# Shaping a minibinder for a treponemal M23 protein

The target is a peptidase M23 domain-containing protein, possibly just one domain of it, from the syphilis bacterium Treponema pallidum subsp. pallidum. The binding site is a largely hydrophobic surface of loops, with some helix and strand.

Target sequence: MTSPQTRAFLGPFRQPVESRRCTSVFGQARVFVYTDGTRSAQYHWGKDFGVPVGTAVYAAGTGRVVLAEQRTTTGWSVVLEHAPGLYTAYYHLNELLVKKDTYVSTGTLIARSGTTGFSTGPHVHWEARINSTPIDPECLLAPPFLTHLPKNALRKLQPTGETQPGTPLPKDTNGLPG

The binder has 77 residues and three helices.

Starting sequence: QSYSFLNLAYNLYYYFKHKKRFPEKEIDAILKFLINLARIFKEEEDDDEDDEIYELFLALIKEFKKKFKKYKRKLKQ

Backbone model:
Amino acid sequence: MTSPQTRAFLGPFRQPVESRRCTSVFGQARVFVYTDGTRSAQYHWGKDFGVPVGTAVYAAGTGRVVLAEQRTTTGWSVVLEHAPGLYTAYYHLNELLVKKDTYVSTGTLIARSGTTGFSTGPHVHWEARINSTPIDPECLLAPPFLTHLPKNALRKLQPTGETQPGTPLPKDTNGLPG
Amino acid sequence: QSYSFLNLAYNLYYYFKHKKRFPEKEIDAILKFLINLARIFKEEEDDDEDDEIYELFLALIKEFKKKFKKYKRKLKQ
């Protein structure tokens, strides 16, 4: 018998709303200038989708509901655990349709959007985290690299000085090759 | 489910490989997470295909570590 928190549900992932309107991206820096001339920088640790109150909000991935409650800053909130240490969070909601300690699949309707908590207008704030560290949710949405694993797939990951592997992604490295 | 582990690891590697700014705290947290997932996967592996998937998982973690080391060297210049 295994504990539910040792399970890993690592895809597929999807955008939590069907709107194409992303009004703010992860890591967007904002500089505030105060009346005394001092400045501060704040970083946006999620993606914002500008949508009307009551918009359907779907689970971005299969997982366990680890939080479904109202919080002061984030408003009505849902947090899903997809694997030990991997979470997504959905904030400023108006109506929760799931309860803590239940399981949902990718695409399950989990809430209706709102403007609760500290919100300047109707939207969904969507976060991804590894433990306490926020990560860009786009990491979860990228197309799957492998849908079927051939037995000789290991050679596709091996570094070579001159060989072009059959996969498009390993050969398109513009950063720090291994 | 085994492919899901590889796809997540690859998506994280691909994302950070293409960033111009390298957030060291995120890389460290992600690396620890992937190592932990590899241990979970190893404890659950059951057949020959799982062995190959595990080896690919470890190879991807190794490539992730190499990128992280090269990034740290550039920051010291």

All structures and changes in binding described here come from computation, not measurement. Each mutant is made from the running best and compared with it, and mutations are always in the binder.

## 1. Y3->W, K25->D, I40->T

In helix 1, Y3 rests on target L149. In helix 2, K25 grazes target T133, and I40 grazes target T6 and P84. Together, the mutations are expected to hurt. The mutant has no reliable modelled pose, so the cause cannot be traced, and the starting design stays.

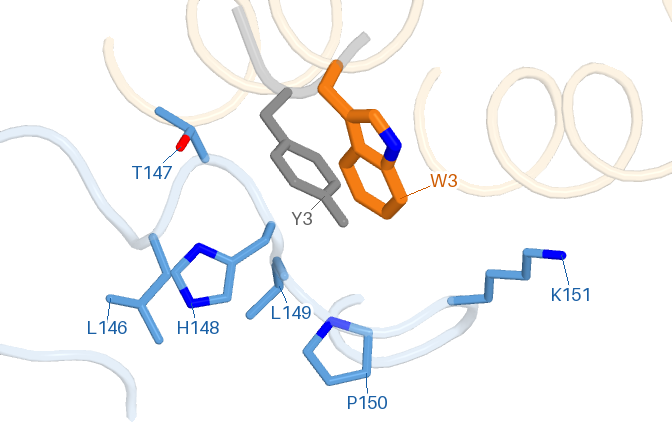
Y3->W near target L146 to K151, with the old side chain gray, the new one orange and target residues blue. Throughout, dashed lines are the polar contacts of just the one model drawn; a bond that most other predictions lack is treated as absent in the text.

## 2. S4->D, F5->Y, H18->Y

S4 and F5, in helix 1, both touch target L10, while the loop residue H18 has no lasting contact. Predicted affinity increases, making this the running best. In a shifted pose, D4 and Y5 keep target L10 and add G11 and A8, respectively; Y18 stays free. Broader coverage of this target loop may explain the gain, though no single mutation can be credited.

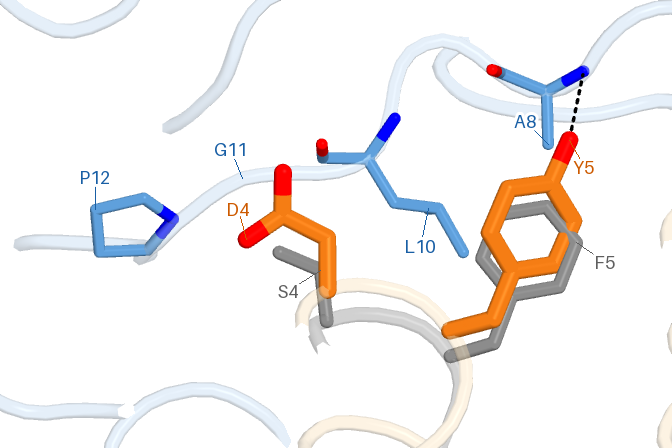
S4->D and F5->Y near target A8, L10, G11 and P12, with the old binder laid onto the new pose.

## 3. Y15->S

Y15, in helix 1, hydrogen-bonds to target D136 and lies against D136, C139 and F145. Predicted affinity is essentially unchanged, and the mutation is not kept. Serine retains only target C139. As the pose shifts, binder I53 finds target L149, which may offset the lost ring and hydrogen bond.

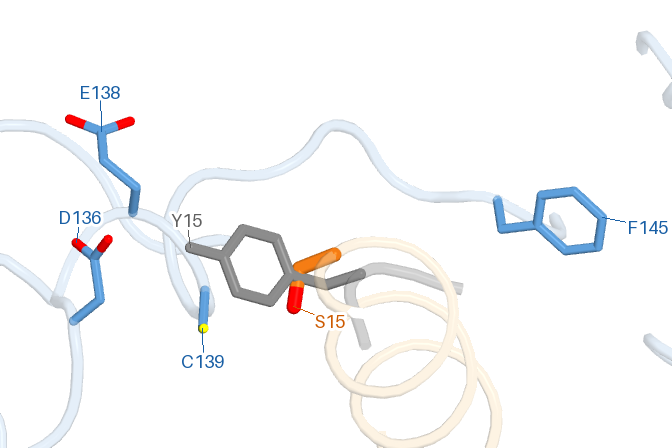
Y15->S near target D136, E138, C139 and F145.

## 4. N7->Q, Y15->S, A59->Y

N7, in helix 1, touches target L146, Y15 bonds to target D136, and A59, in helix 3, has no stable partner. The mutant is a poorer predicted binder and is dropped. Q7 moves to target F145, S15 keeps only target C139, and Y59 finds nothing. Binder L12 and L37 lose target C139 and L10, respectively. Since Y15->S alone is neutral, the other mutations or the combination are likely responsible.

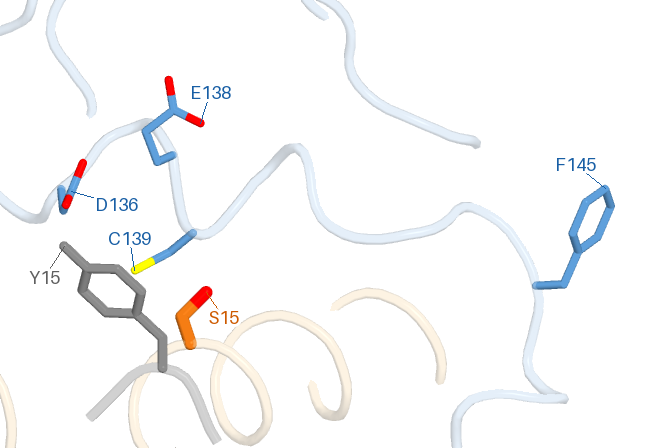
Y15->S, one of this mutant's mutations, near target D136, E138, C139 and F145.

## 5. R21->L, L56->A

R21 sits in a loop without lasting target contact, and L56, in helix 3, brushes target A153. Predicted affinity holds about level, so the running best stands. After a shift, L21 grazes target F26 and A56 meets target L154. Position 56 apparently does not need a large side chain.

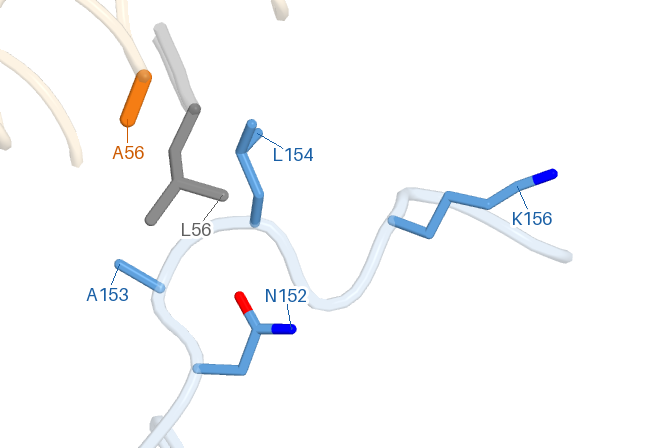
L56->A near target N152, A153, L154 and K156.

## 6. A38->S, L60->V

Neither A38, in helix 2, nor L60, in helix 3, touches the target consistently. This pair is expected to help and is carried forward. S38 remains free, but V60 meets target L157. The shift also brings binder F33 to target G85, binder I53 to target L149, and binder N11 into a hydrogen bond with the target's C139 backbone. Better seating of the helices is a plausible cause, but the two mutations are not tested separately.

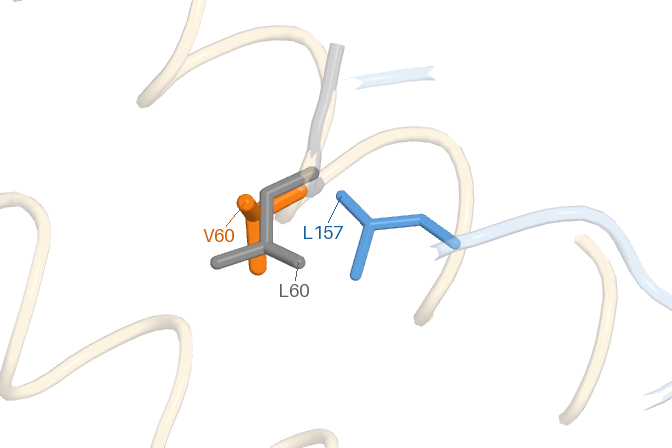
L60->V near target L157, with the old binder laid onto the new pose.

## 7. Y10->M, F33->S, K66->S

Y10, in helix 1, contacts target F145 and L157. F33, in helix 2, lies against target P84, G85, L86 and I130, and K66, in helix 3, skims target P159. Predicted affinity is far lower, and the mutant is discarded. No dependable pose emerges. Stripping two aromatic rings from hydrophobic surfaces is the probable cause, though their shares are unknown.

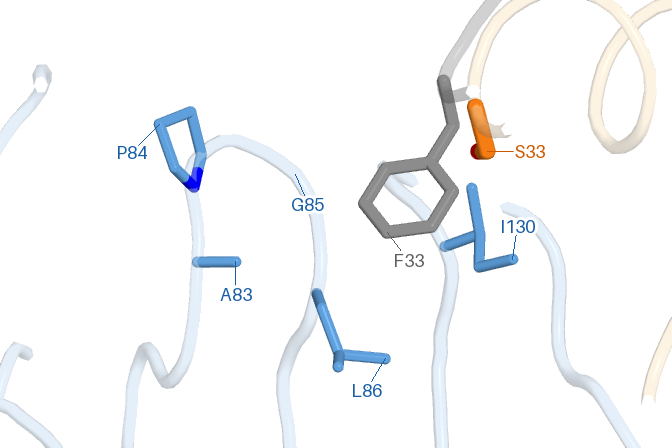
F33->S near target A83 to L86 and I130, with the mutant laid onto the earlier design's pose.

## 8. R21->K

The loop residue R21 still has no regular target partner. The mutant is about as good a predicted binder and is not adopted. K21 is likewise free, although binder Y3 gains a hydrogen bond to the target's L149 backbone. Exchanging positive side chains outside the interface seems to matter little.

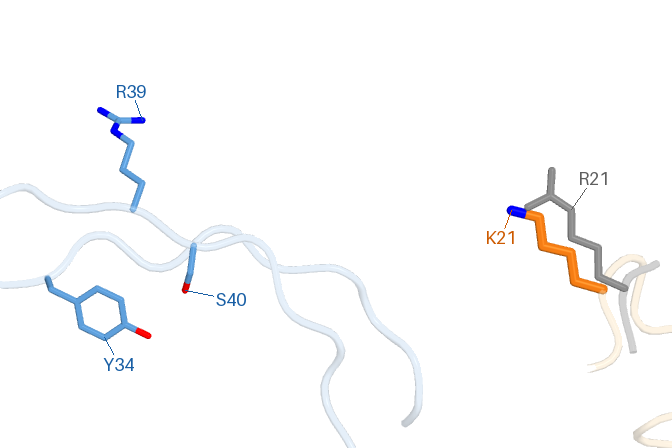
R21->K with target Y34, R39 and S40.

## 9. F33->Y, L56->Y, E63->M

F33 covers target P84, G85, L86 and I130, while in helix 3, L56 touches target L154 and E63 touches target L157. These mutations are expected to hurt badly and are left behind. The model offers no trustworthy pose. A hydroxyl at 33 may suit its nonpolar surroundings poorly, or a ring at 56 may crowd the interface; E63->M could also contribute.

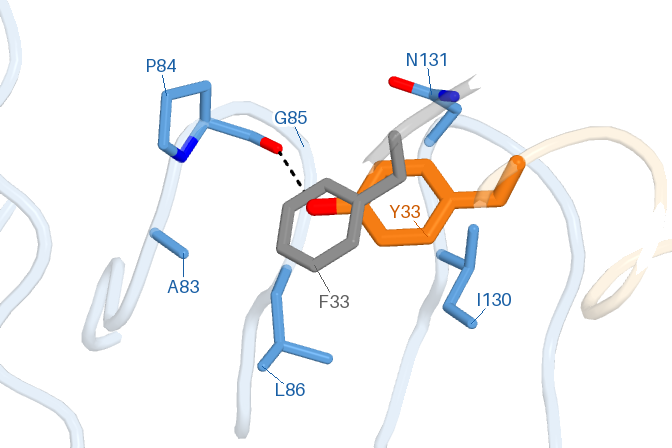
F33->Y near target A83 to L86, I130 and N131.

## 10. L12->I, Y14->F, E44->G

In helix 1, L12 contacts target I130 and Y14 contacts target F145; E44, in helix 2, grazes target A8. Predicted affinity decreases sharply, so the running best remains. I12 only brushes target C139, F14 moves to target L149, G44 touches nothing, and binder N11 loses its backbone bond. Branched isoleucine and flexible glycine both favor helices less than the residues they replace, which may unsettle the pose.

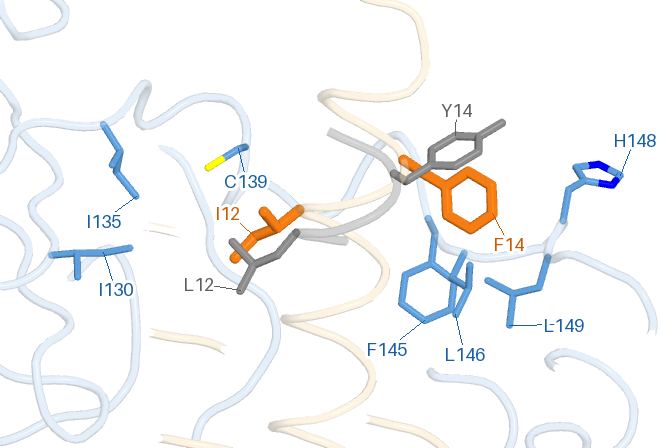
Y14->F and L12->I near target I130, I135, C139, F145 and L149.

## 11. L75->R

L75, near the end of helix 3, has no persistent target contact. The mutant is a better predicted binder and becomes the running best. R75 is also free, but the pose shifts: binder N11 hydrogen-bonds to the target's L140 backbone, Y14 reaches target P143, and Y15 bonds to target D136. Binder Y3, L6 and N7 lose contacts. Arginine may suit a solvent-facing position better than leucine, but the contacts do not explain how it moves the interface.

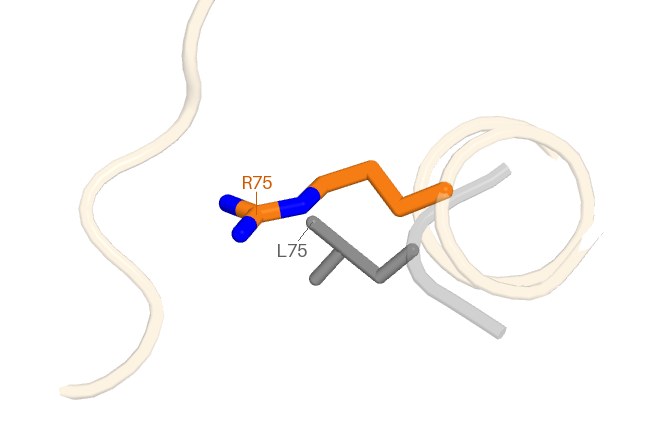
L75->R, with the old binder laid onto the new pose and no target residue close enough to draw.

## 12. Y15->S, E26->Q, A59->Y

Y15 bonds to target D136 and touches E138 and C139. Binder E26, in helix 2, lies against target F26 and I135, and A59 is free. Predicted affinity hardly moves, and nothing is kept. S15 just grazes target C139, and Y59 has no partner. Q26 touches target T133 and hydrogen-bonds to the P134 backbone, perhaps compensating through the donor group that an amide provides.

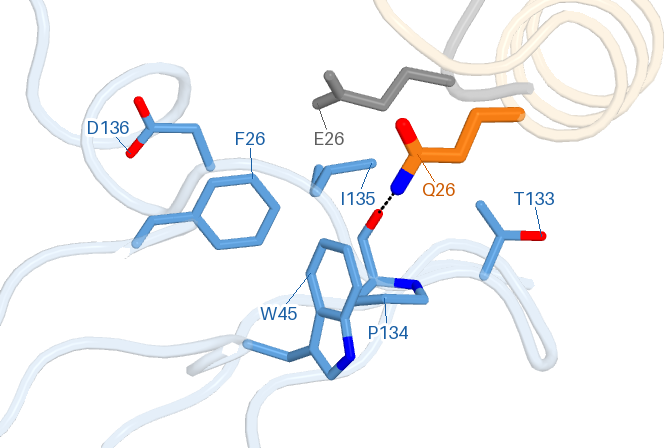
E26->Q near target F26, W45 and T133 to D136.

## 13. L8->V, Y14->F, Y18->H

L8, in helix 1, contacts target L10 and F13. Y14 rests on target P143 and F145, and Y18 on target P165. Predicted affinity is lower, and the mutant is set aside. The shorter V8 keeps only target L10, while F14 and H18 lose steady contact. Binder N11 and Y15 lose their hydrogen bonds. Helix 1 seems less well seated, despite new contacts for binder Y3.

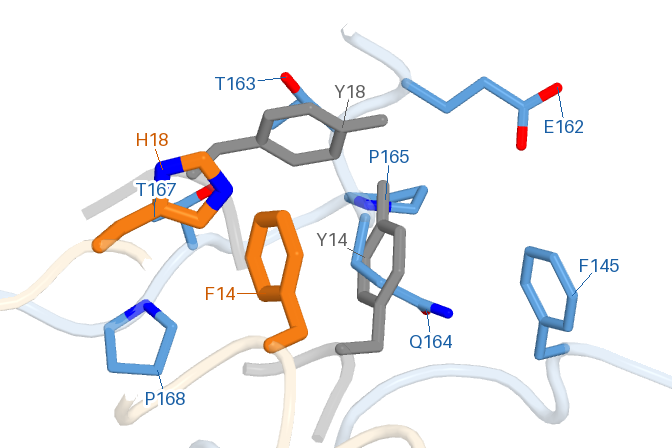
Y14->F and Y18->H near target F145, T163 and P165.

## 14. A59->Y

A59, in helix 3, has no stable contact with the target. The mutant is a much poorer predicted binder and is not retained. Y59 gains no partner, and the shifted pose costs binder N11 its bond to target L140, Y14 its contact with target P143, and I30 its contact with target I135. The ring may disturb helix packing, but any such effect depends on context, because mutant 12 carries it without a net penalty.

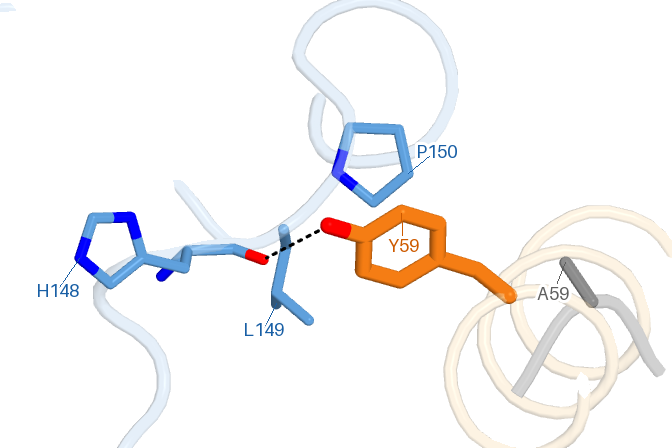
A59->Y near target H148, L149 and P150.

## 15. A29->L, E52->D

A29, in helix 2, sits against target I130 and T133, while E52, in helix 3, has no lasting contact. Predicted affinity decreases, leaving the running best in place. L29 trades those contacts for a backbone hydrogen bond to target N131, and D52 stays free. Binder N11 switches from target L140 to C139, and Y14 loses target P143. Leucine may be too bulky here, although aspartate could also weaken helix 3.

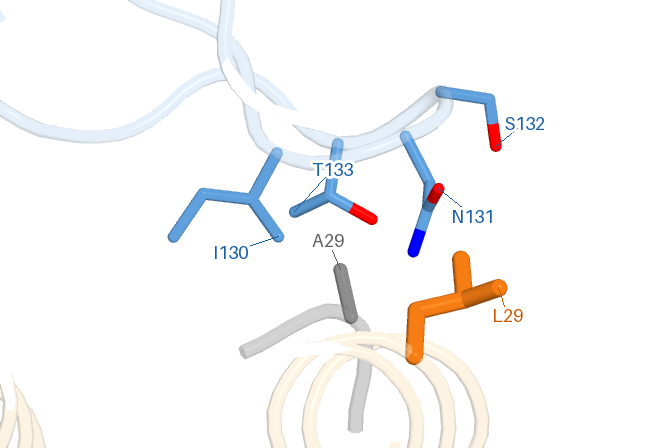
A29->L near target I130 to T133.

## What the predictions favor

The best design is mutant 11, which carries S4->D, F5->Y, H18->Y, A38->S, L60->V and L75->R. Its predicted affinity is far higher than the starting design's, and its interface is modelled with confidence.

Final sequence: QSYDYLNLAYNLYYYFKYKKRFPEKEIDAILKFLINLSRIFKEEEDDDEDDEIYELFLAVIKEFKKKFKKYKRKRKQ

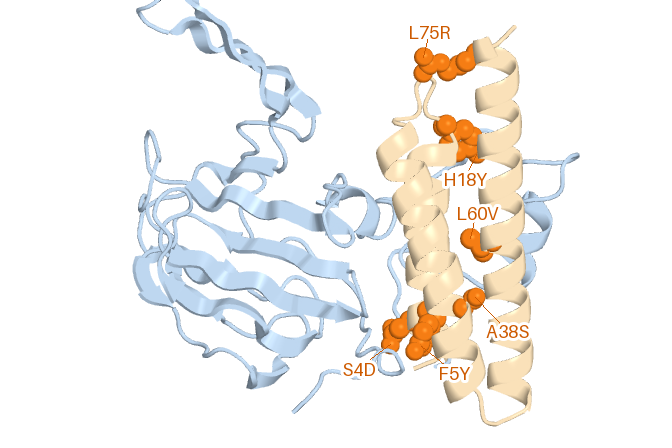
The final complex, with the target pale blue, the binder pale orange and side chains that differ from the start as orange spheres.

The predictions favor broad hydrophobic coverage by helices 1 and 2. Binder D4, Y5, L8 and L37 gather around target L10, while the rings of Y10 and Y14 cover target L146 and L149, and P143 and F145, respectively. Binder N11 supplies an amide for the target's L140 backbone. Y15 bonds to target D136, but serine is tolerated there.

In helix 2, the favored pattern is a small residue at 29, isoleucine at 30 and phenylalanine at 33, all against target I130. In helix 3, leucine or alanine at 56 can meet target L154. Away from the interface, arginine is favored over leucine at 75.

The clearest mutation to avoid is A59->Y on its own. Replacing F33 or Y14, shortening L8, or enlarging A29 or L56 also accompanies lower predicted affinity, though only in combination with other mutations.